Engineer: This site mixes exposed aromatic side chains with charged residues and loop backbone, so a binder has to cover greasy surface without stranding polar groups. The target is the ATP-binding protein of an iron(III) ABC transporter from Eubacteriales.

Target sequence: MIRLENLEVSINKSEIIKGVSFHVNKGDFVGLIGPNGSGKSTILKTIYKLIDKKCGAIYINGKEIDSISIKSMARELAVVNQFNQYNFSFKVKDIVLMGRNPYKRTFQLDNKEDYDIVREALEKVNMLEYKDRDFLNLSGGEKQRVLLARALAQKTEILLLDEPTNHLDIKYQIEIMNIVKELNITVLAALHDMNLVSAYCNKVYMIDKGKVVYGGETKEVLTPKNIKDVFGVECEIGENSKGHITINFLF

The starting minibinder, 86 residues long: MKVNIAIDKASNQALLAVELDDGRRFFFDARVVGNRLELAQGDASVDVDFEKGRVIDFSTDDPEEYRAQRERLRGQPVTLTVSESQ

Computed backbone of the complex, before any changes:
């Protein structure tokens, strides 16, 4: 579904991504983890064409992204990122309706199908009762669910999560991840919490200084050695009562 | 008609909001490229004079929409908000 081949990205003449290769198969839930500044978010932003690549290739369903327009990309994959820069008063339903824009001409009115899709998306994230609420008045967790609903309204097979749990209490982090897991679609997520990775991701790539240093099945990659090498911390590996491996950091 | 543009300077992402006189509102995600907003729908773009705060032009690959929307948007005052993310 997604394939990167020797991706390089520079920002303001500074090399950020230094030859990254990996793939995401249909139905995978892939995690990208790494220290702050390692390039996780830059990789995602390059995949959804917010940042131009310097060289290398990115394929979405076998098509290289330079051959795909921004509108066509929005019909292939959806992105959940942070959305807190706007000073406009938005109703929740209006934000979610933006997910329908890739399927419409400029100033084309929303039709019944668009409203039905928005209702379904808000139901999936448990925000339907808030559809007429002002987005700016929502909690951080509620805002993130609305942004997830907007992505769901795009009706794509691929979902990119650009640090979707940042600044959320653990309860809301688990709620977002559970909603995404239940969609049973292809996911690529930049994540901070290794225990969320172990619980939700079947594959993981560790990114350090713009390179993939470890990658593969989650249980094979999340080891005390690899975590020490990349993050510089000691840990022990356990297992919880649901059979998920747990990472217990040693302070 | 009211035209509002919010730009996240760190990411070059933008939101364009257009409100018609009858209260209908349209919202568009965009990428900022120089003085141009590239919209995520219809392969359309808006050129903006950020110093004067006005729409210069609207472009799309649909000739009928191009003519209609160019006349409606050209010269419209823009309310601009610029922020840094994170």
């Amino acid at each position: 579904m997604i394939r990167l081949e020797n991706l390089e990205v520079s920002i303001n003449k500074s090399e950020i991504i230094k030859g990254v290769s990996f793939h995401v198969n249909k139905g995978d839930f892939v995690g990208l983890i790494g220290p702050n500044g390692s390039g996780k978010s830059t990789i995602l932003k390059t995949i959804y064409k917010l940042i131009d690549k310097k060289c290398g290739a990115i394929y979405i369903n076998g098509k290289e992204i330079d051959s795909i327009s921004i509108k066509s990309m929005a019909r292939e994959l959806a992105v959940v990122n942070q959305f807190n820069q706007y000073n406009f008063s938005f109703k929740v339903k209006d934000i979610v309706l933006m997910g329908r824009n890739p399927y419409k001409r400029t100033f084309q009115l929303d039709n019944k199908e668009d409203y039905d899709i928005v209702r379904e998306a808000l139901e999936k994230v448990n925000m339907l009762e808030y559809k007429d609420r002002d987005f700016l008045n929502l909690s951080g967790g509620e805002k993130q669910r609305v942004l997830l609903a907007r992505a769901l309204a795009q009706k794509t097979e691929i979902l990119l999560l650009d640090e979707p749990t940042n600044h959320l209490d653990i309860k809301y982090q688990i709620e977002i991840m559970n909603i995404v897991k239940e969609l049973n679609i292809t996911v690529l997520a930049a994540l901070h919490d290794m225990n969320l990775v172990s619980a939700y991701c079947n594959k993981v790539y560790m990114i350090d200084k713009g390179k993939v240093v470890y990658g593969g099945e989650t249980k094979e990659v999340l080891t005390p050695k690899n975590i020490k090498d990349v993050f510089g911390v000691e840990c022990e590996i356990g297992e919880n009562s649901k059979g998920h491996i747990t990472i217990n950091f040693l302070f | 008609m009211k035209v509002n543009i919010a730009i996240d300077k760190a990411s070059n992402q933008a939101l364009l909001a257009v409100e018609l006189d009858d209260g209908r509102r349209f919202f568009f995600d965009a990428r900022v490229v120089g003085n141009r907003l590239e919209l995520a729908q219809g392969d359309a773009s808006v050129d903006v004079d950020f110093e004067k705060g006005r729409v210069i032009d609207f472009s799309t690959d649909d000739p009928e929409e191009y003519r209609a929307q160019r006349e409606r948007l050209r010269g419209q005052p823009v309310t601009l908000t610029v922020s840094e993310s994170q």

Analyst: Every structure and outcome here is an in silico prediction, with binding judged by a model's score for the interface. Each mutant is compared with the template, meaning the best design so far.

Engineer: What does L20F do in the binder's second strand?

Analyst: Predicted affinity rises. Leucine has no consistent partner, whereas phenylalanine rests against target F107, probably because the larger ring can reach it. L20F enters the template.

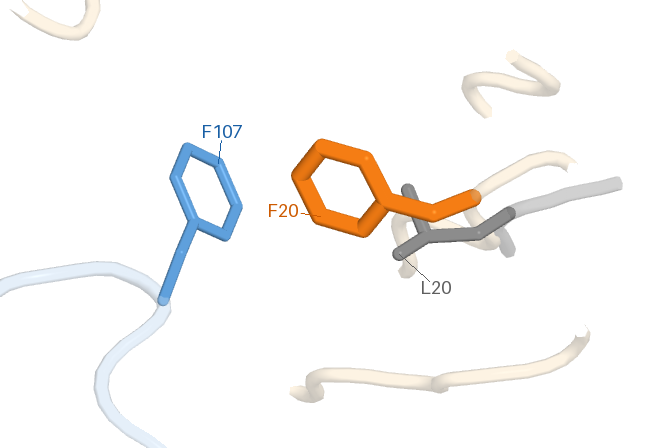
L20F beside target F107, with the old side chain gray, the new one orange and target residues blue. Here and below, any dashes link polar atoms that lie close in one sampled model; the text goes by what most predictions agree on, which may be fewer bonds.

Engineer: And A6T+D8H, in the first strand?

Analyst: The pair is predicted to be neutral and is not kept. Binder position 6 trades packing on target Y86 for a hydrogen bond to target N87, while histidine lies against target N84 as aspartate does.

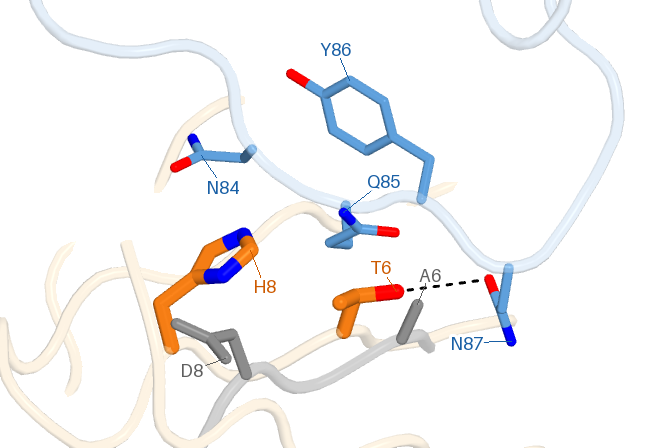
A6T+D8H with target N84, Y86 and N87.

Engineer: How about F58Q, in the sixth strand?

Analyst: It is inferior by the score. Phenylalanine covers target T106, and glutamine makes no lasting contact. Binder D62 also loses its salt bridge to target R105. The threonine's methyl group may prefer a nonpolar neighbor, so F58 stays.

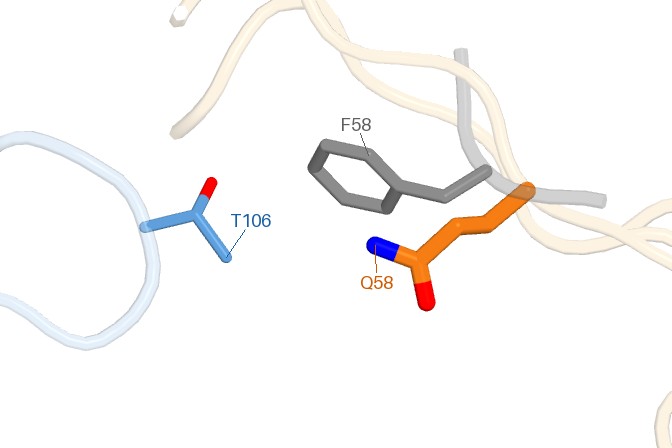
F58Q with target T106.

Engineer: What happens with N4E+A30F+A40L+S85R?

Analyst: The modelled interface deteriorates. On the binder's strands, position 4 still meets target F88 and position 30 still lacks a partner. In its loops, L40 only grazes the target, and R85 gains a hydrogen bond to target Q82. Binder F28 loses contact with target N101, but no single substitution can be blamed.

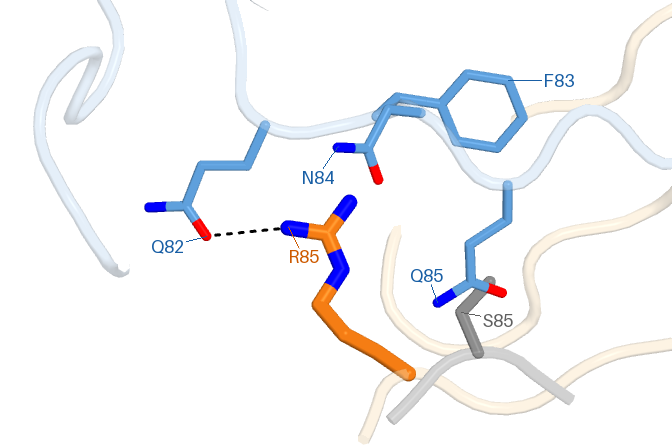
S85R with target Q82, N84 and Q85.

Engineer: What about F28Y, in the third strand?

Analyst: It is expected to enhance affinity. The ring still lies against target N101, T106 and F107, and tyrosine adds a hydrogen bond to the F107 backbone. That plausibly outweighs the salt bridges to target R105 lost by binder D62 and E64. The template takes F28Y.

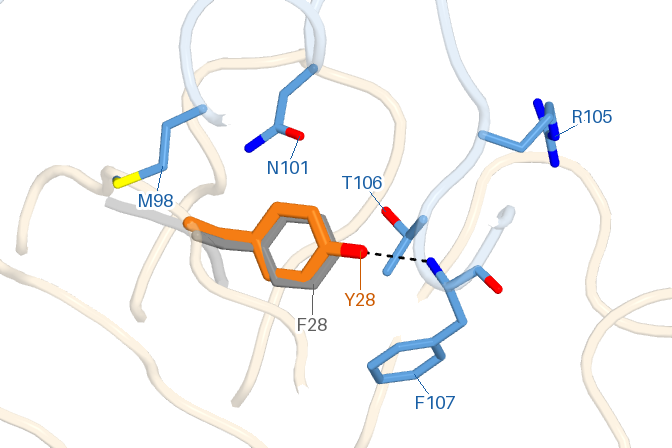
F28Y with target N101, T106 and F107.

Engineer: And N4D+F26L?

Analyst: Predicted affinity holds about level, and the template stands. Binder D4 settles against target F88. In the third strand, leucine touches target F107 and L109 as phenylalanine does, suggesting that a ring is dispensable there.

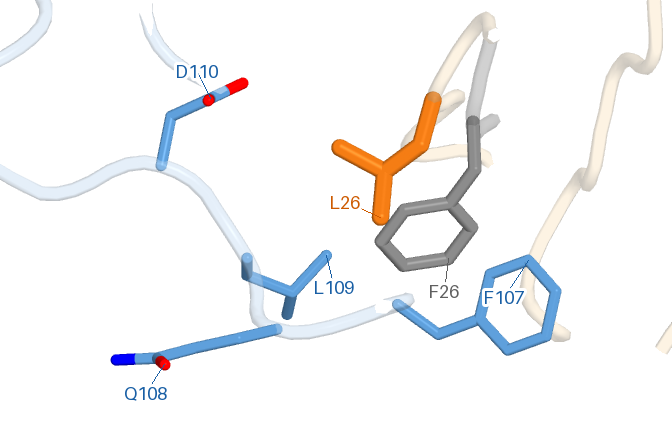
F26L with target F107 and L109.

Engineer: How does N4H+R25N+Q41W+T81V fare?

Analyst: It is predicted to be deleterious. The loop tryptophan spreads over target K71, A74, N101 and P102 but gives up glutamine's hydrogen bond to target T106. R25N removes a salt bridge to target D94 and a hydrogen bond to the target's S89 backbone. Binder H4 and V81 meet target F88 and N87, respectively. The lost polar contacts may cost more than the added packing returns.

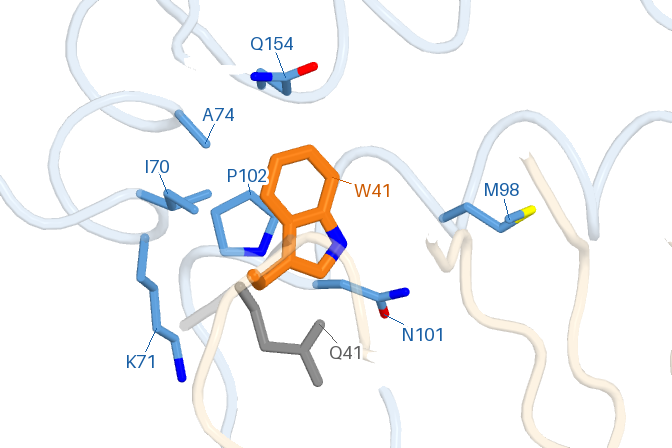
Q41W with target K71, A74, N101 and P102.

Engineer: What does L39S do in the fourth strand?

Analyst: Predicted affinity falls. Either residue only brushes the target, so direct contacts explain little. Binder Y28 comes away from target T106 and salt bridges to target R105 disappear, so leucine may help position other side chains.

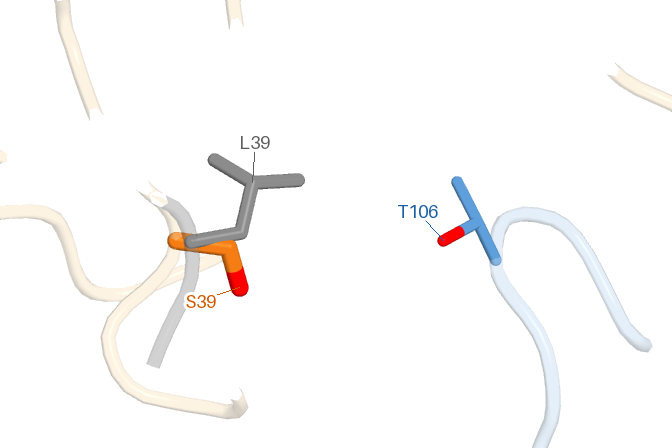
L39S with target T106.

Engineer: And D61Q+Y66N?

Analyst: The modelled interface is about as good as before, and neither is kept. The binder loop loses a salt bridge to target R105. In the helix, asparagine retains the hydrogen bond to the target's T106 backbone but sheds tyrosine's packing. Those lost contacts appear expendable here.

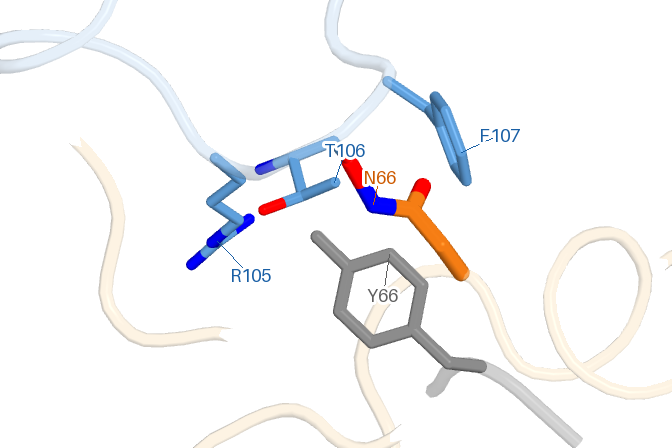
Y66N with target R105, T106 and F107.

Engineer: What about Y28S?

Analyst: It is expected to reduce affinity sharply. Serine only skims target M98 and N101, losing both the ring's packing and the bond to the target's F107 backbone. A hydroxyl on so short a side chain presumably cannot reach.

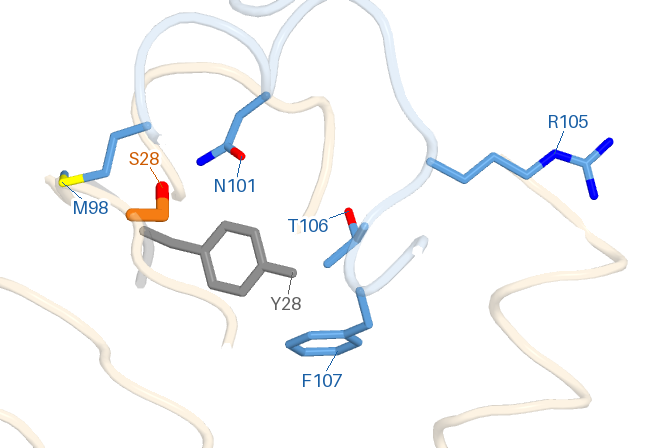
Y28S with target M98, N101, T106 and F107.

Engineer: How does L15V+D29P+F58Y+E65R compare?

Analyst: By the score, it is inferior. Valine keeps target Y86 but no longer reaches target F90 and M98. Proline removes a salt bridge to target R150, and E65R turns attraction to target R105 into a close pairing of positive charges. Binder Y58 packs as phenylalanine does. Several causes are plausible, and this mutant cannot separate them.

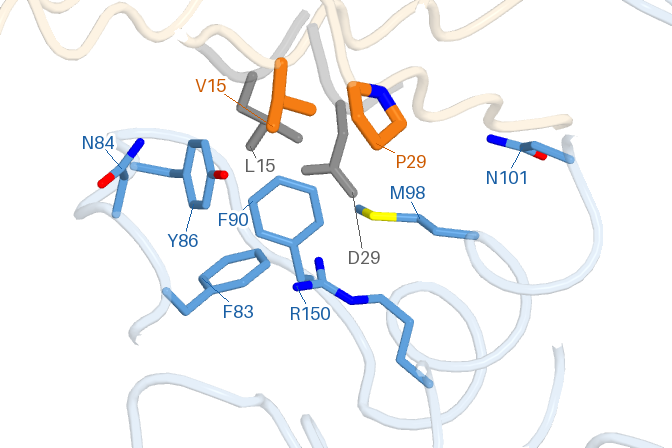
L15V+D29P with target Y86, F90, M98 and R150.

Engineer: And F27R+A44G?

Analyst: It is predicted to be neutral, leaving the template unchanged. Arginine in the third strand preserves packing on target F90, D94 and M98, probably through its long aliphatic stem, and adds a salt bridge to target D110. The backbone hydrogen bond to target N101 survives. Glycine gives up alanine's contact with target T106.

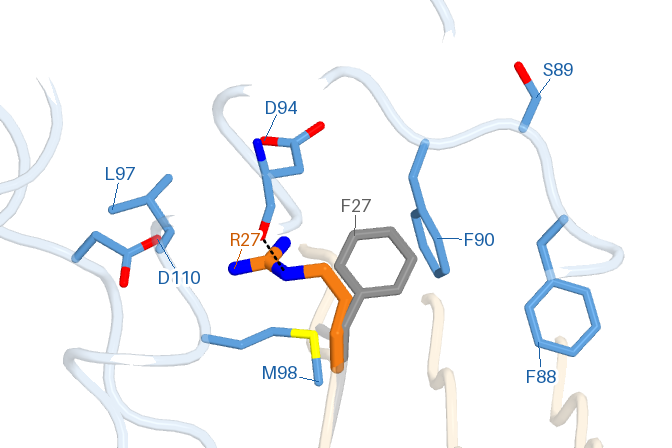
F27R with target F90, D94, M98 and D110.

Engineer: What does F26V do?

Analyst: Predicted affinity falls. Valine still touches target F107 and L109, so its partners alone do not explain the drop. Since leucine is tolerated alongside N4D, valine may be too short to cover them as well.

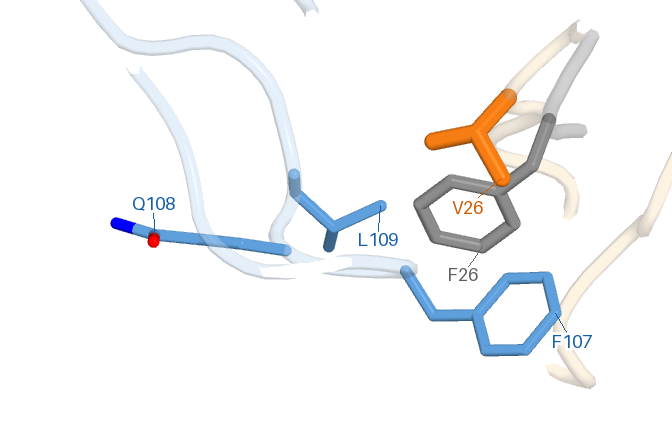
F26V with target F107, Q108 and L109.

Engineer: How about Y28R?

Analyst: The modelled interface deteriorates greatly. Arginine hydrogen-bonds to target N101 and the backbone of target T106 and Q108, but it loses packing on target T106 and F107 and brings positive charge near target K104. Together with serine, this suggests that polar groups cannot replace the ring.

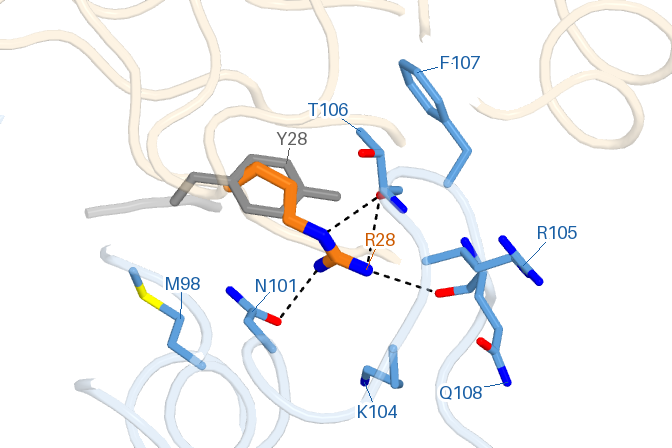
Y28R with target N101, K104, T106 and Q108.

Engineer: And G42Q+D43N, in a binder loop?

Analyst: The pair is superior by the score and joins the template. Where glycine hardly meets the target, glutamine hydrogen-bonds to the backbone of target N101, K104 and T106. Binder position 43 switches from target T106 to bonds with target S69 and the backbone of I70 and K71. The loop now ties two target segments together, which may explain the joint gain.

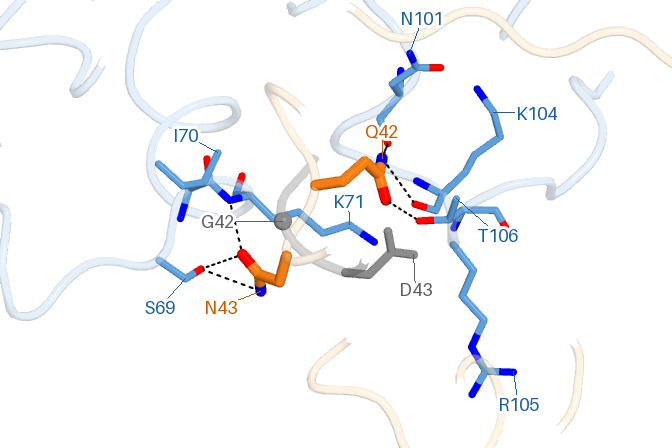
G42Q+D43N with target S69, I70, K71, N101, K104 and T106.

Engineer: What happens with Q13E+R25K+A40L+Q69V?

Analyst: The set is predicted to be beneficial, and all four carry forward. Binder E13 adds a backbone hydrogen bond to target Y86, binder L40 rests on target L50, and binder V69 covers target T106 as well as F107. Binder K25 makes only glancing contact. The credit cannot be divided, and A40L also appears in an earlier mutant that is inferior by the score.

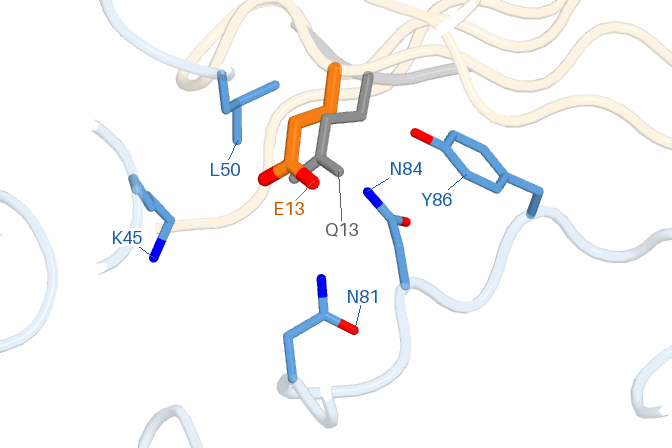
Q13E with target L50 and Y86.

Engineer: What about I7Y+Q42Y?

Analyst: Predicted affinity falls steeply. Binder Y7 finds no stable partner. Binder Y42 keeps a bond to the target's K104 backbone and adds broad packing, but binder E13 and N43 lose their bonds to target Y86 and I70, respectively. Added bulk at either position may shift the binder.

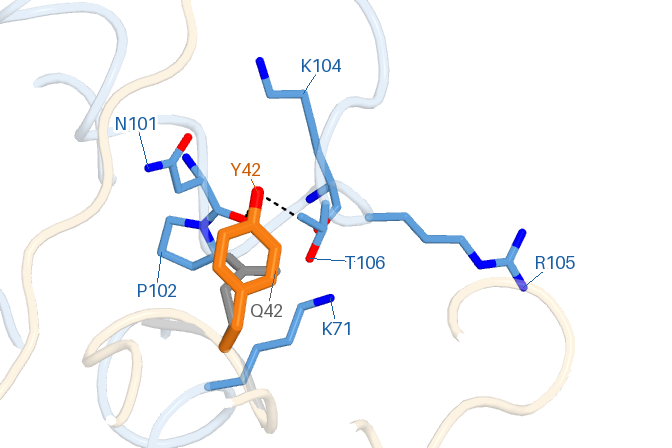
Q42Y with target K71, N101, K104, R105 and T106.

Engineer: Which design ranks highest overall?

Analyst: The template carrying Q13E+L20F+R25K+F28Y+A40L+G42Q+D43N+Q69V. It is far superior to the start by the score, and its interface is predicted with confidence.

Its sequence: MKVNIAIDKASNEALLAVEFDDGRKFFYDARVVGNRLELLQQNASVDVDFEKGRVIDFSTDDPEEYRAVRERLRGQPVTLTVSESQ

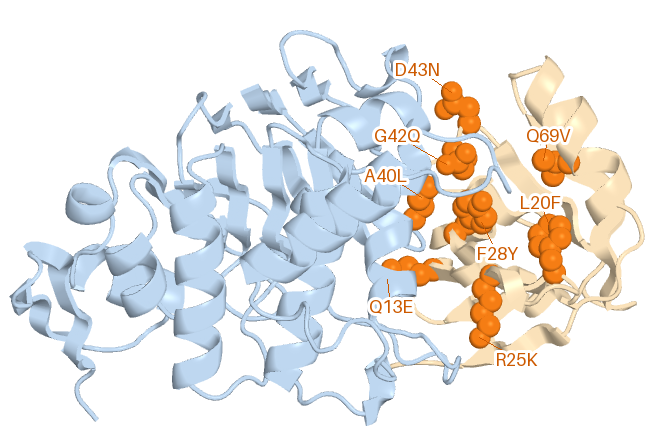
The whole final complex, with the target pale blue, the binder pale orange and side chains that differ from the start as orange spheres.

Engineer: So what does this target want from a binder?

Analyst: The predictions favor nonpolar cover around target T106 and F107. On the binder, that means tyrosine at 28, combining a ring with a hydrogen bond to target backbone, phenylalanine at 20 and 58, and phenylalanine or leucine at 26. Binder L15 and F27 cover a second patch, formed by target Y86, F88, F90 and M98, though arginine appears tolerated at 27. Amide side chains at binder 42 and 43, taken together, suit the exposed backbone nearby.

The predictions disfavor serine or arginine at binder 28, valine at 26, and polar replacements for L39 or F58. With less certainty, because the evidence comes from combined substitutions, they also argue against shortening binder L15, putting bulky rings at binder 41 or 42, and placing positive charge beside target R105.